The target was a bacterial BolA family transcriptional regulator.

Target sequence: MENAQLLQSLEAVAGELAVEIRQEDLEGSSGGLYRLHGHACILVDRNLSVSERVDLMARSLARLPLDGVFMPPTVRQLLENRATPPPEASDAERP

Starting minibinder: SLKEFRKNLSPKQKEYFDKAMKELGEDASMEEINALAEKFMDESPEKDARQLAVSMLEMLNVLEEEANQ

Backbone model:
């Protein structure tokens, strides 16, 4: 699945979760998931590439409960991987 | 802490932060600090103020995580 398709799917997941997406000029910061006026909002730096936007959206949405949210299996796997960081990162445990 | 958070701000950001926090007082709630961050995000065209707002929102995320533990 290409990054543009991933981004569209992640934006759809945000809509299912009632999460607002705001593009802002945040030089020096890519953005993140924050609470504004009692609702969740993902702030996205205007200058991010498509791949950087996918990463930000995935990191942000992975912090939210995803039970019952419809999404493609590839997208769900991506979010689950970000929500559960790998066990101790060690050279001895990788091929 | 707010003191360690403040140390990393630019001189302009410190000025904005100090003025607003003086009005809120040392017992400011997370909701009051959130409203302040939103004010900086919405009212200032300067990137320093928006970066301050993002930094404040990040601090609130950390504090909320600690409160839930």
């Amino acid at each position: 699945m290409e990054n543009a398709q991933l981004l569209q799917s992640l934006e759809a997941v945000a809509g299912e979760l009632a999460v607002e997406i705001r593009q802002e000029d945040l030089e020096g910061s890519s953005g993140g998931l924050y609470r504004l006026h009692g609702h969740a909002c993902i702030l996205v730096d205007r200058n991010l590439s498509v791949s950087e936007r996918v990463d930000l959206m995935a990191r942000s949405l992975a912090r939210l409960p995803l039970d019952g949210v419809f999404m493609p299996p590839t997208v769900r796997q991506l979010l689950e991987n970000r929500a559960t960081p790998p066990p101790e990162a060690s050279d001895a445990e990788r091929p | 802490s707010l003191k360690e958070f403040r140390k990393n701000l630019s001189p302009k950001q410190k000025e904005y932060f100090d003025k607003a926090m003086k009005e809120l007082g040392e017992d400011a709630s997370m909701e009051e600090i959130n409203a302040l961050a939103e004010k900086f995000m919405d009212e200032s065209p300067e990137k320093d103020a928006r970066q301050l707002a993002v930094s404040m929102l990040e601090m609130l995320n950390v504090l909320e995580e600690e409160a839930n533990q």

Every structure and binding outcome described here was predicted by computation, and none was measured.

The first step, p.Asp42Tyr/p.Asn61Asp/p.Glu64Asn, underperformed the starting design in silico. In helix 3 of the binder, Asp42 had formed a salt bridge with target Arg22, which tyrosine cannot do. In helix 4, Asn61 had hydrogen-bonded to the target's Leu33 backbone and rested against its Tyr34, while Glu64 only grazed target Arg35. The variant could not be placed reliably, so its new contacts were unknown.

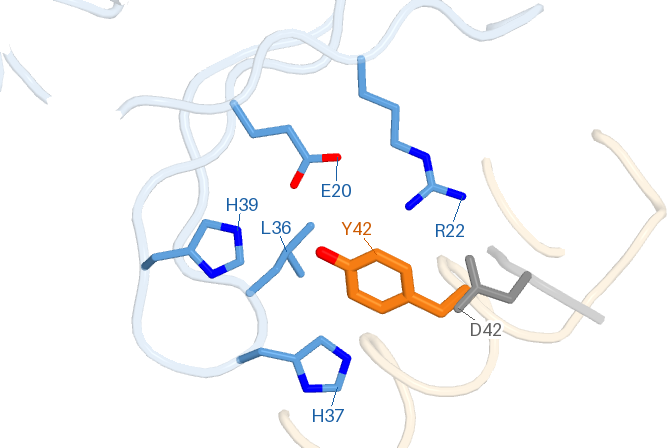
The p.Asp42Tyr swap near target Arg22 and His37, with the old side chain gray, the new one orange and target residues blue. Dashes in these pictures mark polar contacts in a single prediction; some don't hold up in repeat predictions, and the text doesn't count them.

With p.Arg50Lys/p.Gln51Val, both in helix 4, predicted binding was essentially unchanged. Lys50 traded a hydrogen bond to the target's Asp25 backbone for a salt bridge with its Glu24, but sat near the like-charged target Arg22. Val51 gave up glutamine's contacts with target Glu27 and leaned on target Leu26. Gains and losses may have cancelled, and the starting design was retained.

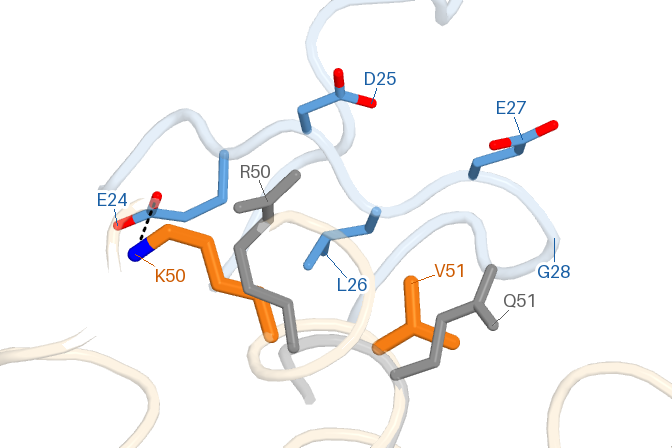
The p.Arg50Lys/p.Gln51Val swaps beside target residues Glu24 to Gly28.

The pair p.Gln13Arg/p.Asn61Trp outperformed the start in silico and became the best design so far. In helix 2, Gln13 had made no lasting contact, whereas the longer Arg13 hydrogen-bonded to target Ser29. Trp61 replaced asparagine's backbone hydrogen bond with broad packing against target Leu33, Tyr34, Arg35, Ala40 and Leu64. The binder also shifted, losing its Asp42 salt bridge to target Arg22 and gaining one from Arg50 to target Glu24. Either swap could have driven the gain.

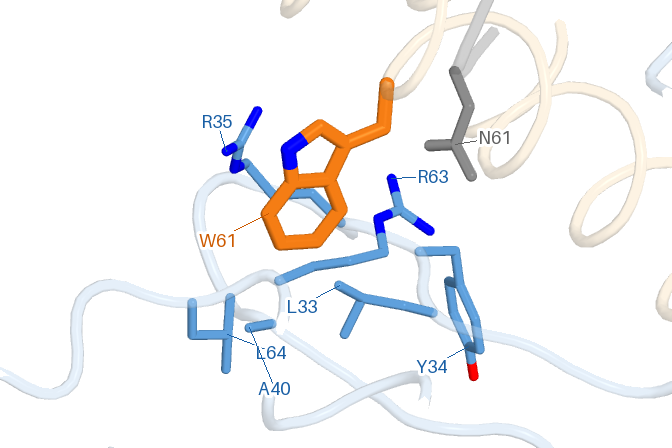
The p.Asn61Trp swap among target Leu33, Tyr34, Arg35, Ala40 and Leu64.

Next, p.Glu38Lys/p.Glu58Tyr/p.Glu65Met was expected to be a far weaker binder than the best design so far. Glu38, in helix 3, had hydrogen-bonded to both the side chain and backbone of target His37. In helix 4, Glu58 had bonded to the target's Gly32 backbone, and Glu65 had paired with target Arg63. No dependable binding position emerged, plausibly because three interacting carboxylates were removed at once.

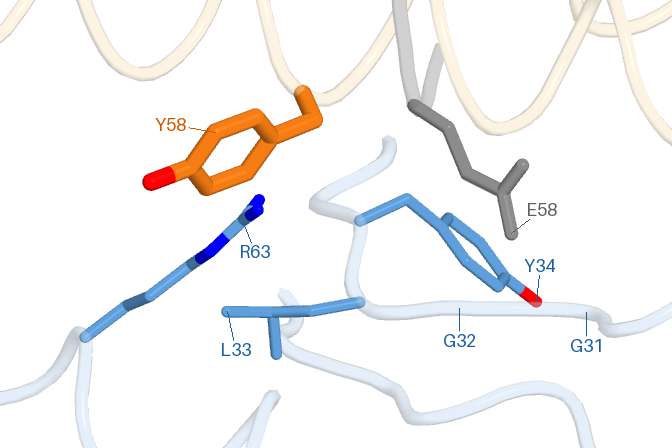
The p.Glu58Tyr swap near target Gly32, Leu33 and Tyr34.

The step p.Arg13Ser/p.Leu57Ala/p.Glu58Asp underperformed by a wide margin in silico. It shortened the binder side chains that had reached target Ser29, Tyr34 and Gly32, respectively. Aspartate preserved the charge at position 58 but not the length, and alanine offered little surface to an aromatic ring. Lost reach was a possible cause, although the modelled complex was too uncertain to show it.

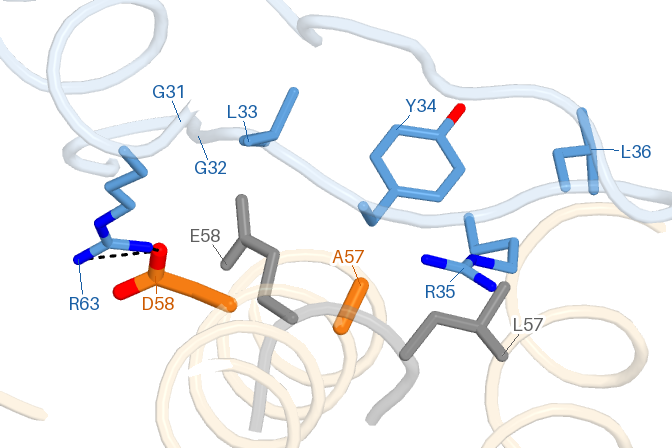
The p.Leu57Ala/p.Glu58Asp swaps near target Gly32, Tyr34 and Leu36.

A weaker binder was expected from p.Gln51Asn/p.Met59Ile. Asn51 kept glutamine's contacts with the target's Asp25 backbone and Leu26, and added a backbone hydrogen bond and packing at target Glu27. Position 59, also in helix 4, had no stable contact before or after. The binder moved, and its Glu38 lost the bond to the target's His37 side chain, while Val54 left target Leu43 and Trp61 left target Arg35. Those losses may have outweighed the local gain.

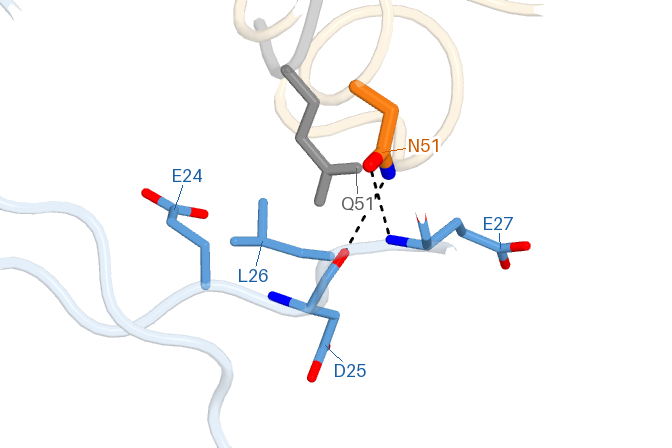
The p.Gln51Asn swap beside target Asp25, Leu26 and Glu27.

The combination p.Met41Ile/p.Leu57Phe/p.Val62Lys underperformed in silico. Binder Met41, in helix 3, had lain against target Leu36, and Leu57 against target Tyr34. Their replacements stayed hydrophobic but differed in shape. Lys62 put a positive charge where valine had brushed target Arg63 and Glu88. Poor fit or repulsion was conceivable, but there was no trustworthy placement in which to test either idea.

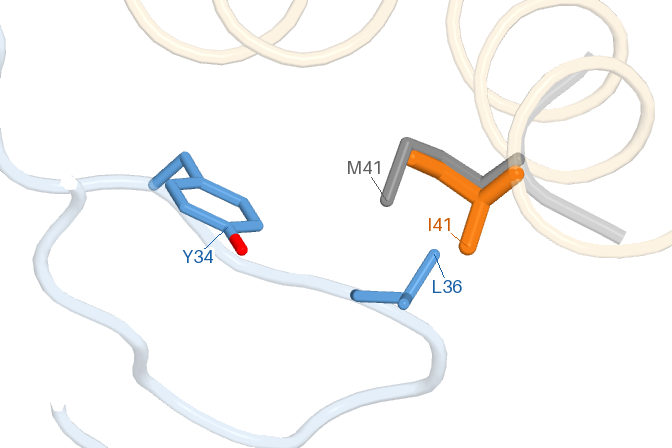
The p.Met41Ile swap, overlaid on the earlier design's pose, near target Tyr34 and Leu36.

The step p.Glu4Leu/p.Gln51Met/p.Val54Gly was also expected to bind more weakly. Position 4, in helix 1, made no persistent contact in either form. Met51 still touched target Leu26 but lost the bond to the target's Asp25 backbone. Val54 had nestled against target Tyr34 and Leu43, whereas Gly54 scarcely reached Tyr34. Glycine was a likely liability, since it removed hydrophobic packing and tends to destabilize helices.

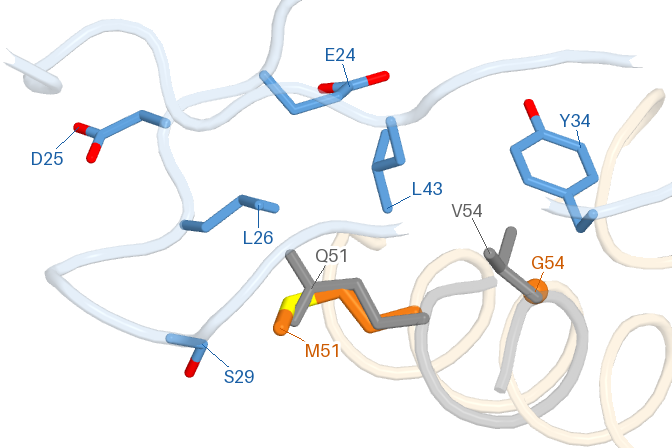
The p.Gln51Met/p.Val54Gly swaps near target Asp25, Leu26, Tyr34 and Leu43.

In silico, p.Asn8Thr/p.Arg50Glu/p.Glu58Ala underperformed severely, and the binder could not be positioned with confidence. Asn8, in helix 1, had made no regular contact. Glu50, however, put an acid where arginine had paired with target Glu24, and Ala58 could not hydrogen-bond to target Gly32 as glutamate had. Repulsion and the missing bond may both have contributed.

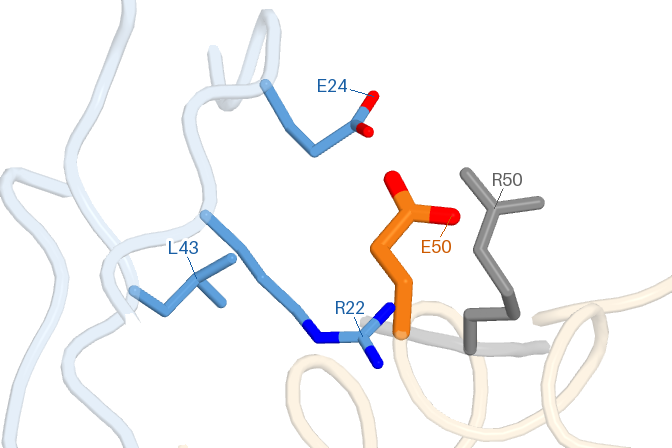
The p.Arg50Glu swap near target Arg22, Glu24 and Leu43.

The variant p.Met41Ile/p.Glu58Val/p.Trp61Asp was expected to be a weaker binder. Ile41 maintained contact with target Leu36. Val58 lost the hydrogen bond to target Gly32 but packed against that residue, Tyr34 and Leu43. Asp61 exchanged tryptophan's broad packing for salt bridges with target Arg35 and Arg63. As the binder repositioned, its Arg50 and Glu64 lost their salt bridges to target Glu24 and Arg35, so the new charge pairs may merely have replaced old ones.

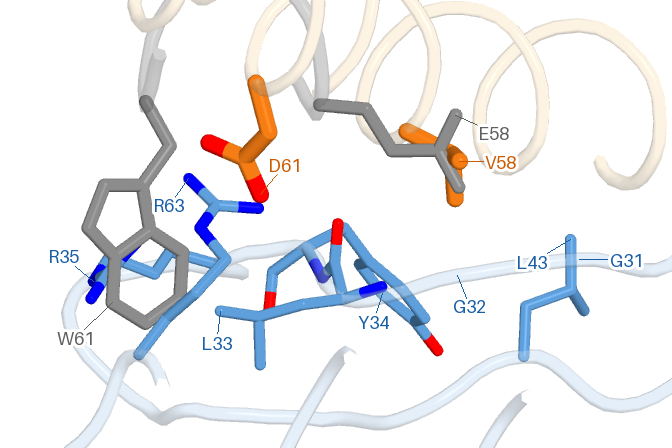
The p.Glu58Val/p.Trp61Asp swaps near target Gly32, Tyr34, Arg35 and Arg63.

A large drop in predicted binding followed p.Glu4Ile/p.Asn8Ile/p.Glu64Pro. Neither helix 1 position had held on to the target, but binder Glu64 had formed a salt bridge with target Arg35. Proline cannot form that bridge and disrupts helical hydrogen bonding, which made it the most plausible cause. No credible complex was obtained to confirm this.

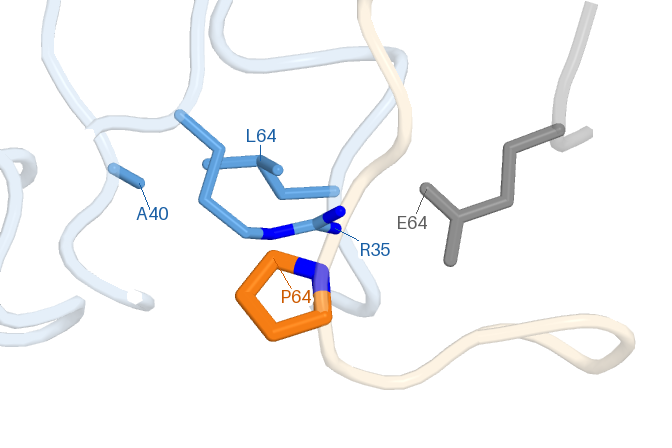
The p.Glu64Pro swap, overlaid on the earlier design's pose, near target Arg35, Ala40 and Leu64.

The step p.Asn8Leu/p.Lys14Arg/p.Gln51Leu outperformed the best design so far in silico, and all three swaps were carried forward. Leu8 in helix 1 and Arg14 in helix 2, like their predecessors, made no consistent contact. Leu51 kept the packing on target Leu26 and gave up the bond to the target's Asp25 backbone. The contacts did not explain the gain, though leucine's preference for helices may have helped.

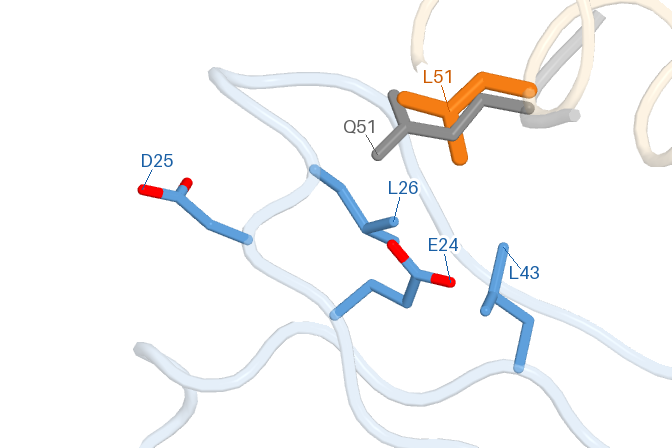
The p.Gln51Leu swap near target Asp25, Leu26 and Leu43.

Against this design, p.Glu43Gln/p.Glu46Asn/p.Leu51Asn was expected to be a much weaker binder. The first two swaps neutralized acids in helix 3 and the following loop, neither of which gripped the target. Asn51 added backbone hydrogen bonds to target Asp25 and Glu27. The binder shifted, bringing its Lys12 and Arg13 to target Glu27, while Arg13, Lys47 and Val54 lost contacts with target Ser29, Asp25 and Tyr34, respectively. These exchanges did not account for so large a decline.

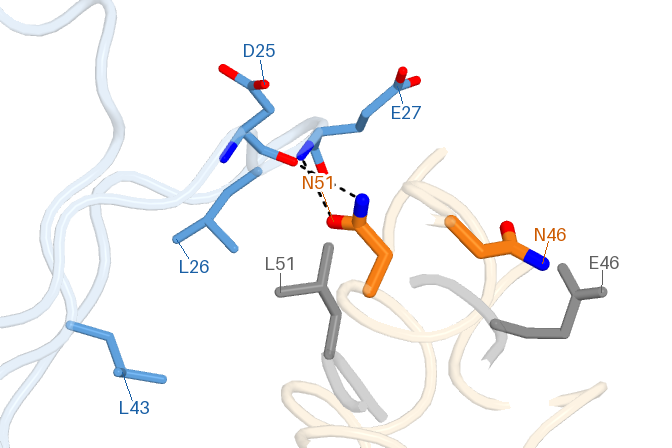
The p.Glu46Asn/p.Leu51Asn swaps, shown with target Asp25, Leu26 and Glu27.

The combination p.Phe40Tyr/p.Leu51Asn/p.Trp61Asn was expected to be a stronger binder and became the best design so far. Position 40, in helix 3, remained without a stable contact. Asn51 again bonded to the target's Asp25 and Glu27 backbones while touching its Leu26. Asn61 surrendered tryptophan's packing and restored the bond to the target's Leu33 backbone. The binder shifted with much the same gains and losses as in the preceding step. Asn51 had twice accompanied declines alongside Trp61, so this arrangement may have suited the smaller Asn61, although Tyr40's role was not separated.

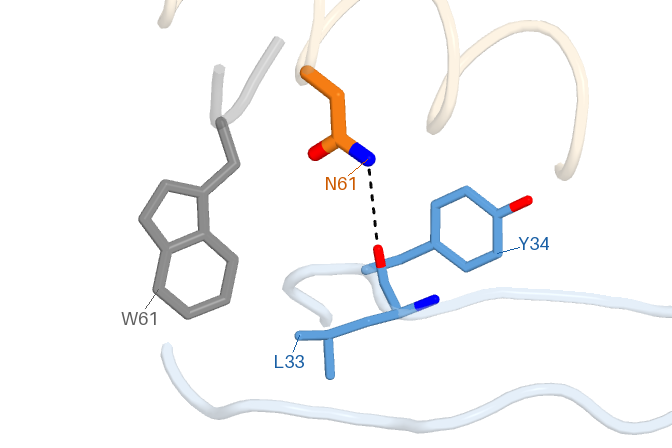
The p.Trp61Asn swap, with the old binder overlaid on the new pose, near target Leu33 and Tyr34.

The pair p.Glu4Ala/p.Arg13Lys underperformed markedly in silico. Position 4 again had no sustained contact. Arg13 had hydrogen-bonded to the target's Glu27 backbone and lain across its Gly28 and Ser29, but Lys13 kept only the Gly28 contact. Elsewhere, binder Asp48 approached the like-charged target Glu27, and binder Glu64 lost its bridge to target Arg35. This suggested that the loop favored arginine's flat, hydrogen-bonding guanidinium group over positive charge alone.

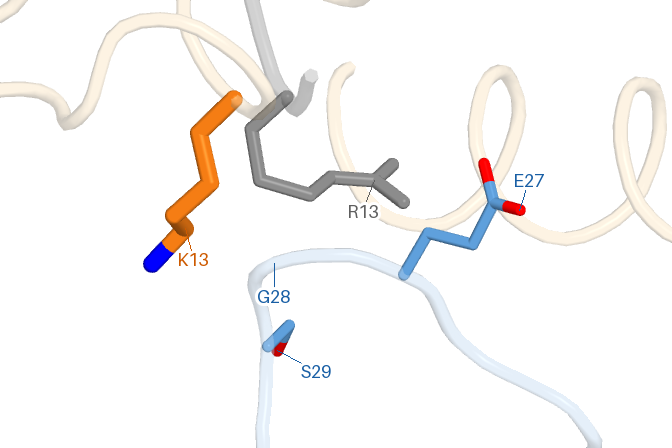
The p.Arg13Lys swap beside target Glu27, Gly28 and Ser29.

With p.Lys12Arg/p.Arg13Leu/p.Lys47His, a far weaker binder was expected. Lys12 in helix 2 and Lys47 in helix 4 had both formed salt bridges with target Glu27. Arg12 preserved the charge, but histidine is shorter and mostly neutral, and Leu13 had no side-chain donor for the target backbone. The variant found no convincing position, consistent with a loosened hold on this loop.

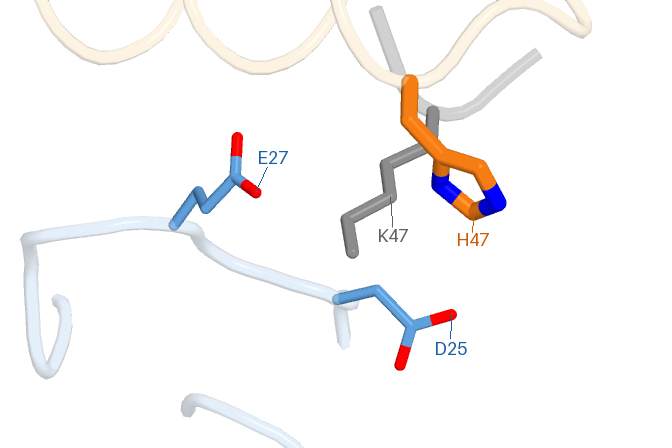
The p.Lys47His swap near target Asp25 and Glu27.

The step p.Leu8Asp/p.Glu38Arg underperformed greatly in silico. Leu8 had only skimmed target Pro95, and Asp8 made no lasting contact. Glu38 had hydrogen-bonded to the side chain and backbone of target His37, whereas Arg38 hardly reached that residue or target Leu36. Together with the earlier Lys38 variant, this suggested that the site favored a hydrogen-bond acceptor over a long cation.

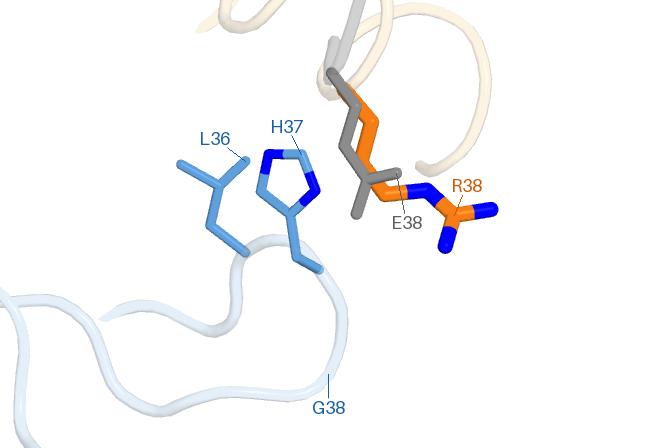
The p.Glu38Arg swap near target Leu36, His37 and Gly38.

The best design overall came from the p.Phe40Tyr/p.Leu51Asn/p.Trp61Asn step. It was expected to be a far stronger binder than the start, and its interface was modelled with confidence. Its net changes were p.Asn8Leu/p.Gln13Arg/p.Lys14Arg/p.Phe40Tyr/p.Gln51Asn, with position 61 back at asparagine.

Final minibinder: SLKEFRKLLSPKRREYFDKAMKELGEDASMEEINALAEKYMDESPEKDARNLAVSMLEMLNVLEEEANQ

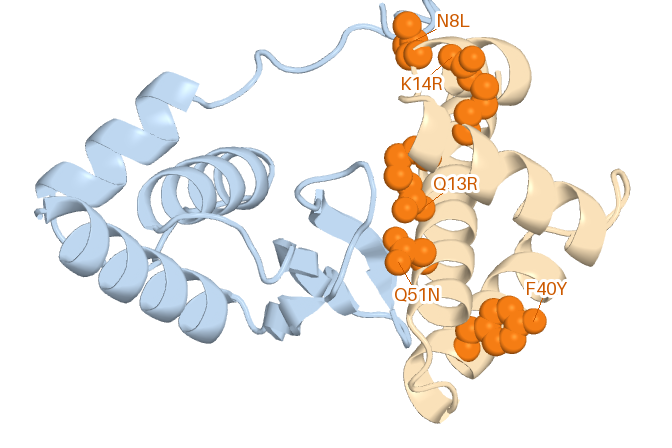
The whole final complex, with the target pale blue, the binder pale orange and side chains that differ from the start as orange spheres.

The predictions favored a binder that met the target's acidic Asp25–Ser29 loop with positive charges and hydrogen-bond donors. Binder Lys12 and Lys47 paired with target Glu27, Tyr16 packed against it, and Ser10, Arg13 and Asn51 bonded to the loop's backbone. Asn51 was favored only together with Tyr40 and Asn61. On the target's strands, the models favored hydrophobic Met41 and Leu57 over Leu36, Leu43 and Tyr34, a basic binder residue 50 opposite Glu24, and an amide at binder position 61 for the Leu33 backbone. Acidic binder residues completed the interface, with Glu38 and Asp42 at target His37, Glu58 at target Tyr34 and Glu64 at target Arg35.

Because swaps were always made in groups, the cautions remain inferences. The predictions disfavored replacing binder Arg13 or Glu58, reversing the charge at positions 38 or 50, placing isoleucine at 41 or aspartate at 61, and putting glycine or proline into helix 4.